A binder for this site on HypA, a hydrogenase maturation factor from a Chloroflexota bacterium, had to satisfy several kinds of chemistry at once. The site offered an exposed strand edge with backbone groups to pair, a helix with greasy and charged side chains next to each other, and loops that mixed acidic residues with hydrophobic ones.

Target sequence: MHELGIAQEMLKVALEYATKNNASHITQFSVAMSAAADESEESLKFHFEHVTRGTIAEGARVDITRVPVPVKCLECGNDFEWTPELIACPKCASPRIRALPQDEFKLTSIEVE

Starting minibinder, 71 residues: QIYFEDSPGARLVKETRAVSVVRDPDAPAGRFRIELDVRFRLEVNGSPEAYQDFMARRIRRLLLRHRALRQ

Predicted starting complex, target first:
Amino acid sequence: MHELGIAQEMLKVALEYATKNNASHITQFSVAMSAAADESEESLKFHFEHVTRGTIAEGARVDITRVPVPVKCLECGNDFEWTPELIACPKCASPRIRALPQDEFKLTSIEVE
Amino acid sequence: QIYFEDSPGARLVKETRAVSVVRDPDAPAGRFRIELDVRFRLEVNGSPEAYQDFMARRIRRLLLRHRALRQ
Repeated sequence: MHELGIAQEMLKVALEYATKNNASHITQFSVAMSAAADESEESLKFHFEHVTRGTIAEGARVDITRVPVPVKCLECGNDFEWTPELIACPKCASPRIRALPQDEFKLTSIEVE
Repeated sequence: QIYFEDSPGARLVKETRAVSVVRDPDAPAGRFRIELDVRFRLEVNGSPEAYQDFMARRIRRLLLRHRALRQ
């Protein structure tokens, strides 16, 4: 179960650093999610709502940003950012691309009070 | 932790990096942002081509799904 485990690990780190900084409450999580990730944004948000119950993060918003995949065209060598709307290299129209390394998910910030 | 698996030979590896506290000048008093760097990196076992094959299949699947939703 990817979304649950991801939410649990993000919450664990968020609680650690919120507590270290004497925060009373976590009001928002900001999450970057690869445009190539199969996981559902809605399912991830649902699991955040579930795992945060009874913690200082209960009721926090989850802001998800989809991050384009950095790719290289195998025909012309053009580097570009891939999203699902893009069916081929914008320079030469080839569908042959190489996906460059990228984080699948990243917790980028929390807002606290 | 260091591993989440949703397909054969692929896993998510967790890594926590530097943390910093940032005051947002537009935020109400008593609120602030903690910048975190908690990453989940995709690793695929096998040859160097295994990662590319995995990503190629994912991207193709997402392209087909995106077209279906537009129709």

In the starting model, binder residues 32 to 40 ran along the target's last strand and laid side chains against its first helix, while the binder's own helix lay across the loops around target A36 and W82. Each round mutated the baseline, meaning the best design so far. All structures and effects described here came from computation and interface scoring, with nothing measured at the bench.

## Round 1: The helix end and two strands

T16→V, R41→Y, H66→Q and R67→A together left predicted binding about the same. Near the end of the binder's helix, Q66 still rested on target P84 but lost E85, and A67 gave up a marginal contact with target I87. On the first strand, V16 settled against target V13. These small gains and losses may have cancelled, and none was kept.

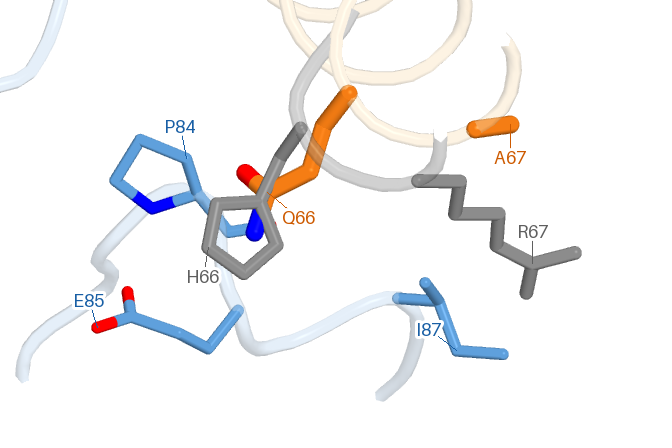
H66→Q and R67→A near target P84, E85 and I87, with old side chains in gray, new ones in orange and target residues in blue. Here and below, any dashes link polar atoms that lie close in one sampled model; the description keeps to bonds found in a majority of the models.

## Round 2: Aspartate at 40

F40→D with R61→K made a poorer predicted binder. The phenylalanine had reached from the binder's fourth strand to target I6, E9, M10 and F105. Aspartate preserved the backbone hydrogen bonds but packed only against F105, probably leaving a greasy pocket underfilled. K61 also lost the salt bridge to target D38, so either mutation could have contributed.

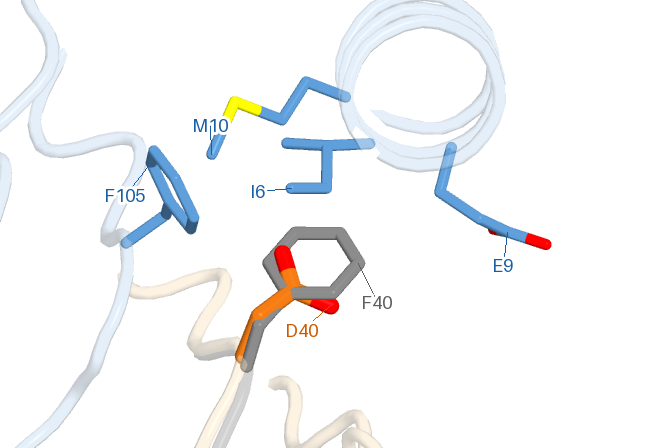
F40→D among target I6, E9, M10 and F105.

## Round 3: Positions 4 and 12

The score hardly moved with F4→N and L12→F. Asparagine surrendered most of the old ring's contact with target H2 and G5, while F12 met the same target residues as leucine had: H2, I6, E104 and F105. The starting design remained the baseline.

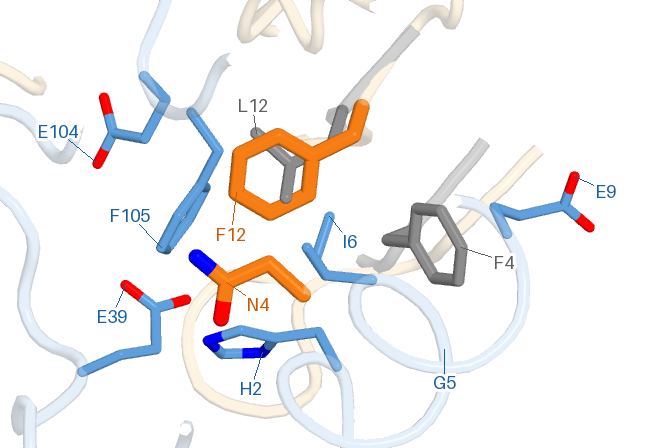
L12→F and F4→N around target H2, G5, I6, E104 and F105.

## Round 4: Tyrosine at 40

With F40→Y and L63→A, the design was predicted to bind more tightly. Tyrosine retained the ring's packing against target I6, E9, M10 and F105 and added a hydrogen bond to E9, whose carboxylate is a natural partner for a phenol hydroxyl. On the binder's helix, A63 kept target I87 but no longer reached W82 or P84.

The new hydrogen bond was the likelier source of the gain, though this round did not separate the mutations. Both entered the baseline.

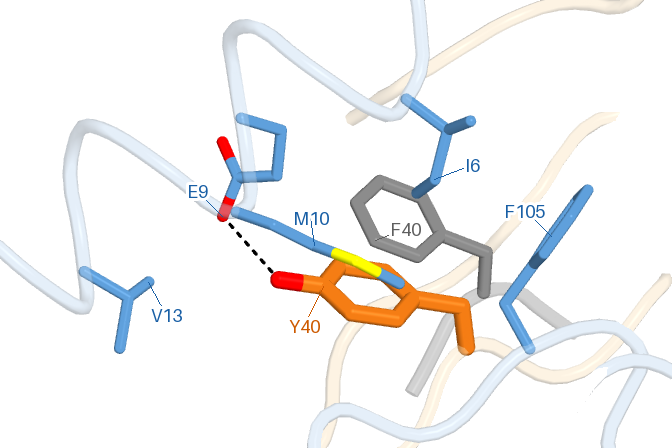
F40→Y beside target I6, E9, M10, V13 and F105.

## Round 5: Aliphatic swaps

I2→L and V38→I made no real difference to predicted binding. Near the binder's N terminus, L2 stayed on target I6 and traded E9 for G5. On the fourth strand, the larger I38 reached target V13. Both side chains stayed hydrophobic, which may be why the swaps were tolerated. Neither was carried forward.

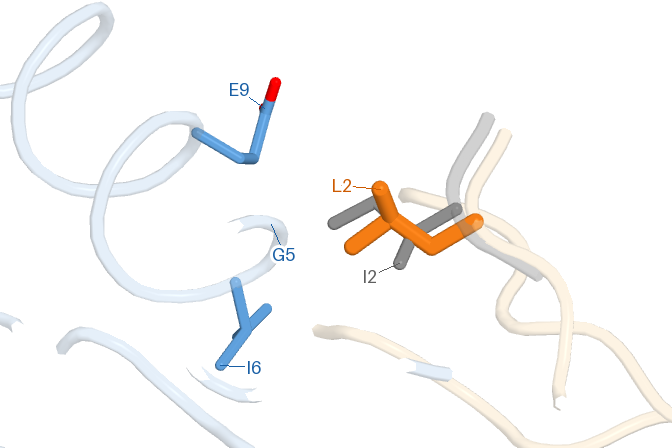
I2→L next to target G5, I6 and E9.

## Round 6: Arginine at 40

Y40→R plus M55→V was far inferior by the score. Arginine touched target I6 and hydrogen-bonded to the backbone of H2, but lost the packing with E9, M10 and F105 and the hydrogen bond to E9. Despite its positive charge, it formed no salt bridge with that glutamate. Since V55 still met target A99, the missing ring was the more plausible cause.

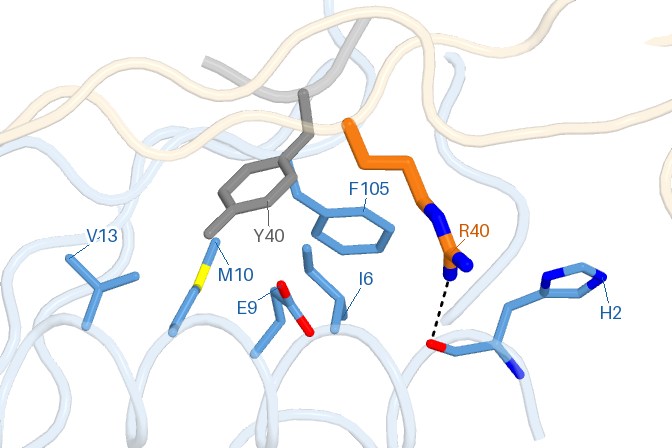
Y40→R with target H2, I6, E9, M10 and F105.

## Round 7: Asparagine at 40

Q1→Y and Y40→N gave a design predicted to bind more weakly. Binder position 1 had no lasting contact in either form. N40 still paired with the backbone of target E104 and F105, but its short polar side chain made none of tyrosine's contacts. Strand pairing alone apparently could not make up for a vacated pocket.

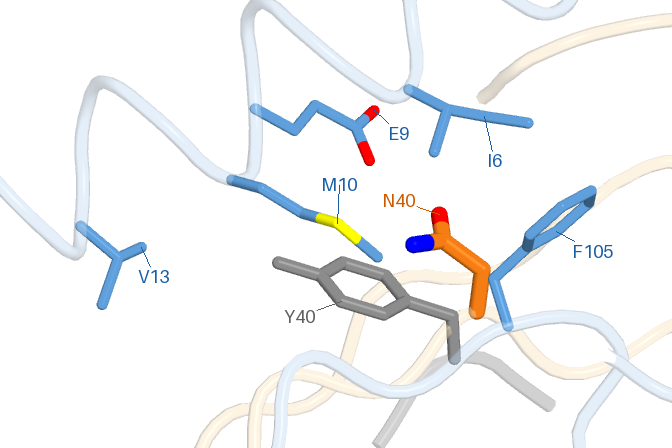
Y40→N shown with target I6, E9, M10 and F105.

## Round 8: Strand, loops and helix

T16→V, R17→G, A29→P and I59→L produced a better predicted binder. On the helix, L59 stayed against target W82 and exchanged I97 for A36. V16 only grazed target Y17, and loop residues G17 and P29 had no stable contact, though glycine and proline can alter a loop's shape.

Elsewhere, binder D37 gained a salt bridge to target K106 and binder V38 met target V13, while binder R39 lost its bridge to target D103. The contacts singled out no one cause. All four mutations joined the baseline.

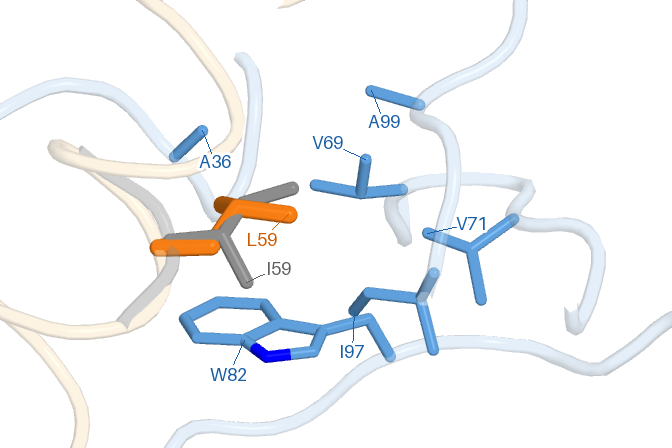
I59→L among target A36, W82, I97 and A99.

## Round 9: Aromatics at 58 and 61

Predicted binding held roughly level after R58→W and R61→Y. The helix arginines had both formed salt bridges with target D38, and R58 with E104 too. Those disappeared, but tryptophan kept a hydrogen bond to the backbone of target A36 and leaned on D38. Binder R65 also took up a bridge to D38, which may have compensated. The baseline kept its arginines.

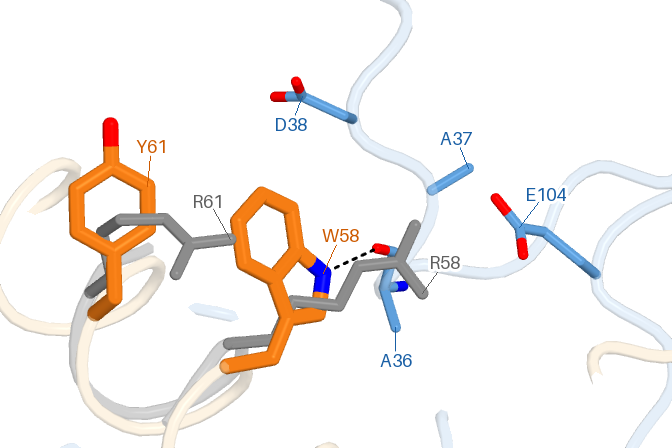
R58→W and R61→Y by target A36, A37, D38 and E104.

## Round 10: Glutamate at 40

Y40→E and Y51→L yielded a much poorer predicted binder. Glutamate maintained the backbone pairing, but its side chain packed only against target I6. It also brought negative charge to a pocket bordered by target E9, probably an added cost. L51 lost the faint contacts with target residues 99 to 102, so it may have shared the blame.

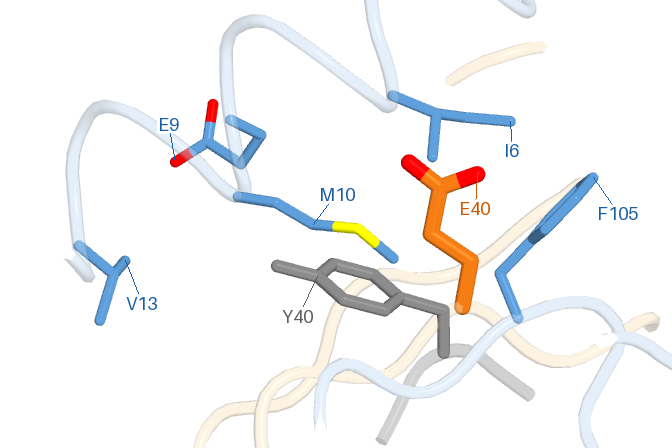
Y40→E alongside target I6, E9, M10 and F105.

## Round 11: Positions 5, 40, 41 and 63

The combination of E5→P, Y40→F, R41→Y and A63→R was inferior by the score. Phenylalanine occupied the same pocket as tyrosine but could not hydrogen-bond to target E9. P5 lost the hydrogen bond and packing with target M1, whereas binder positions 41 and 63 kept their partners. The result fitted a role for the tyrosine hydroxyl, with proline as another suspect.

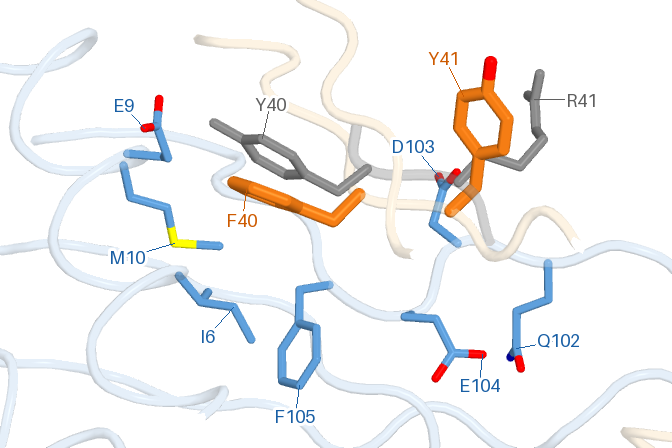
Y40→F and R41→Y near target I6, E9, M10 and Q102 to F105.

## Round 12: Positions 37 and 42

D37→M and L42→K weakened predicted binding. Methionine gave up the salt bridge to target K106, instead lying against T108 and making backbone hydrogen bonds with L107 and T108. K42 gained a salt bridge to target E104. Binder V38 also slipped off target V13, but with so much gained as well as lost, the contacts did not clearly explain the drop.

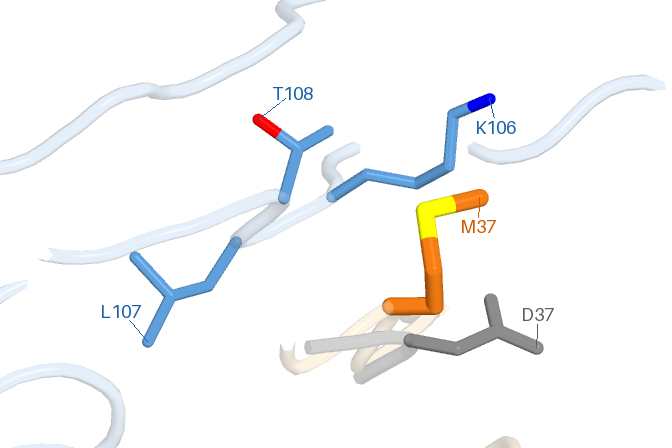
D37→M beside target K106, L107 and T108.

## Round 13: Positions 38 and 39

A design carrying V38→M and R39→Q was predicted to bind more weakly. Q39 kept arginine's contacts with target D103 and K106, and methionine spread beyond target V13 onto E9, M10 and L107. Meanwhile, binder Y40 lost both its packing and its hydrogen bond with E9. Residues two apart on a strand point the same way, so the long methionine may have crowded the tyrosine.

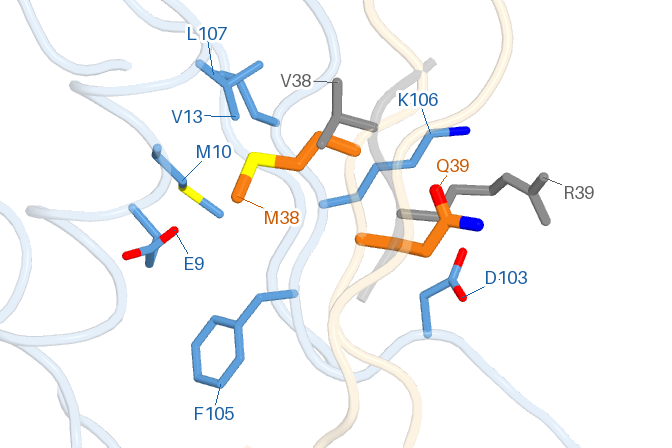
V38→M and R39→Q with target E9, M10, V13, D103, K106 and L107.

## Round 14: Moving a hydroxyl

F32→Y together with Y40→F made a poorer predicted binder. On the third strand, Y32 stayed against target V112 and replaced packing on N21 with a hydrogen bond to its backbone. F40 again lacked the bond to target E9. This strengthened the case for tyrosine at 40, although the reversal was never tested alone.

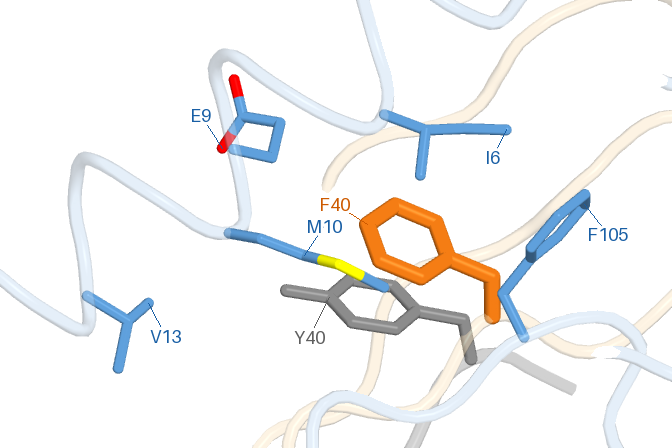
Y40→F among target I6, E9, M10, V13 and F105.

## Round 15: Positions 14, 51, 58 and 62

Predicted binding was far weaker with K14→R, Y51→I, R58→E and L62→Y. Glutamate at 58 lost everything arginine had done, including the hydrogen bond to target A36 and the salt bridges to D38 and E104. An acid facing that acidic patch was the likeliest problem, and this time a bridge from binder R65 to D38 was not enough to compensate.

R14 and Y62 kept their old partners and added target V13 and P84, respectively, while I51 lost only glancing contacts.

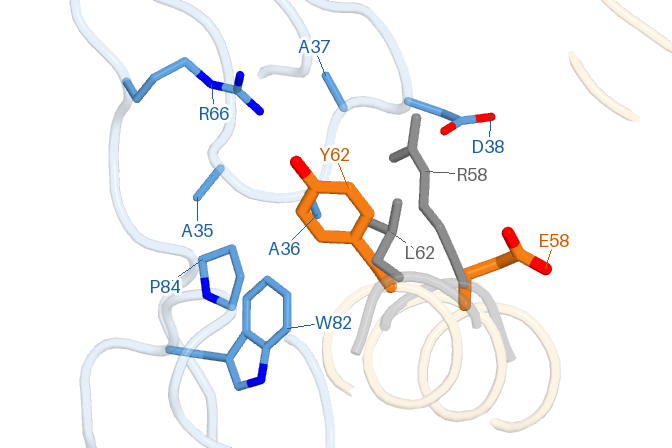
L62→Y and R58→E around target A36, D38, W82 and P84.

## Round 16: Lysine at 58

E35→Q and R58→K scored about level with the baseline. Lysine reproduced arginine's hydrogen bond to target A36 and its salt bridges to D38 and E104, suggesting that either cation could serve. Binder position 35 only skimmed target T108 and S109 before and after. The baseline was unchanged.

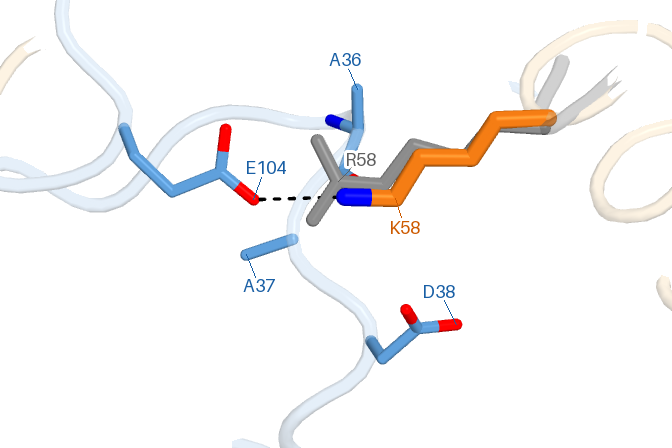
R58→K next to target A36, A37, D38 and E104.

## Round 17: Positions 32, 36, 41 and 58

F32→N, L36→Q, R41→Y and R58→E proved inferior by the score. N32 and Q36 held their backbone pairing but shed packing: N32 with target N21 and V112, and Q36 with target L107, S109 and I110. Glutamine did stay on target Y17 and hydrogen-bonded to it. E58 lost arginine's interactions and sat near the like charge of target D38, while Y41 remained peripheral. Lost hydrophobic contact and repulsion could both have mattered.

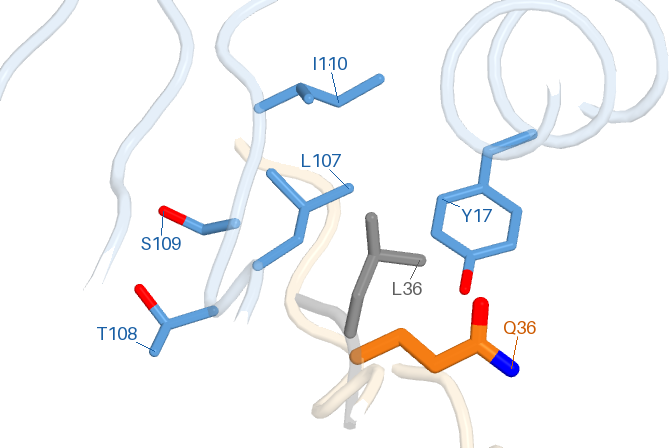
L36→Q by target Y17, L107, T108, S109 and I110.

## Round 18: Positions 31 and 63

R31→H and A63→M left the design neither clearly superior nor inferior by the score. In a binder loop, histidine replaced the salt bridge to target E113 with a hydrogen bond and packing. M63, despite its length, packed only against target I87, as alanine had. Neither mutation was adopted.

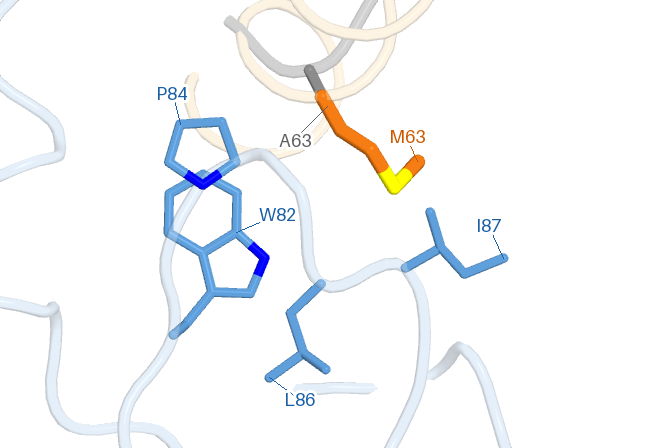
A63→M near target W82, P84, L86 and I87.

## What the predictions favored

The best design was the baseline set in round 8, a far better predicted binder than the start, with a confidently modelled interface. It carried F40→Y and L63→A from round 4, plus T16→V, R17→G, A29→P and I59→L.

Final sequence: QIYFEDSPGARLVKEVGAVSVVRDPDAPPGRFRIELDVRYRLEVNGSPEAYQDFMARRLRRLALRHRALRQ

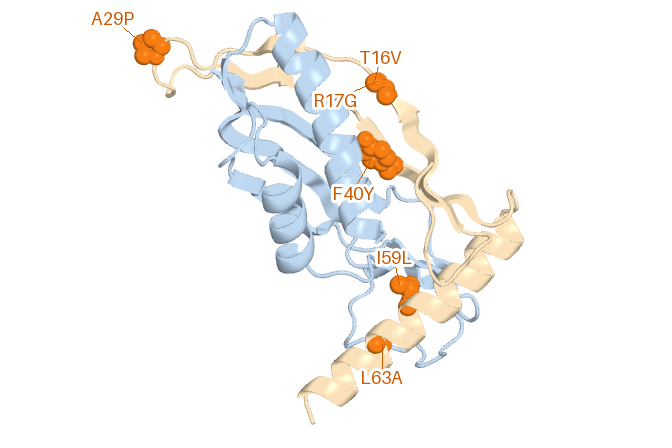
The whole final complex, with the target in pale blue, the binder in pale orange and side chains that differ from the start as orange spheres.

The predictions favored a binder that paired its backbone with target residues 104 to 112 and covered the adjoining surface with hydrophobic side chains, here F32, I34, L36 and V38. The clearest preference was for tyrosine at binder position 40, with its ring among target I6, M10 and F105 and its hydroxyl bonded to E9. Beside it, a compact valine or isoleucine suited position 38.

On the binder's helix, L59 and L62 supplied hydrophobic contact with target A36 and W82. Position 58 appeared to need a hydrogen-bond donor for the backbone of A36. Arginine and lysine both served, as did tryptophan in a model where another arginine bridged to target D38.

Although mutations always came in groups, the predictions argued against replacing the ring at 40 with a charged or small polar residue, putting an acid at 58, or lengthening 38 to methionine. More tentatively, they disfavored polar amides at 32 and 36 and the loss of aspartate at 37.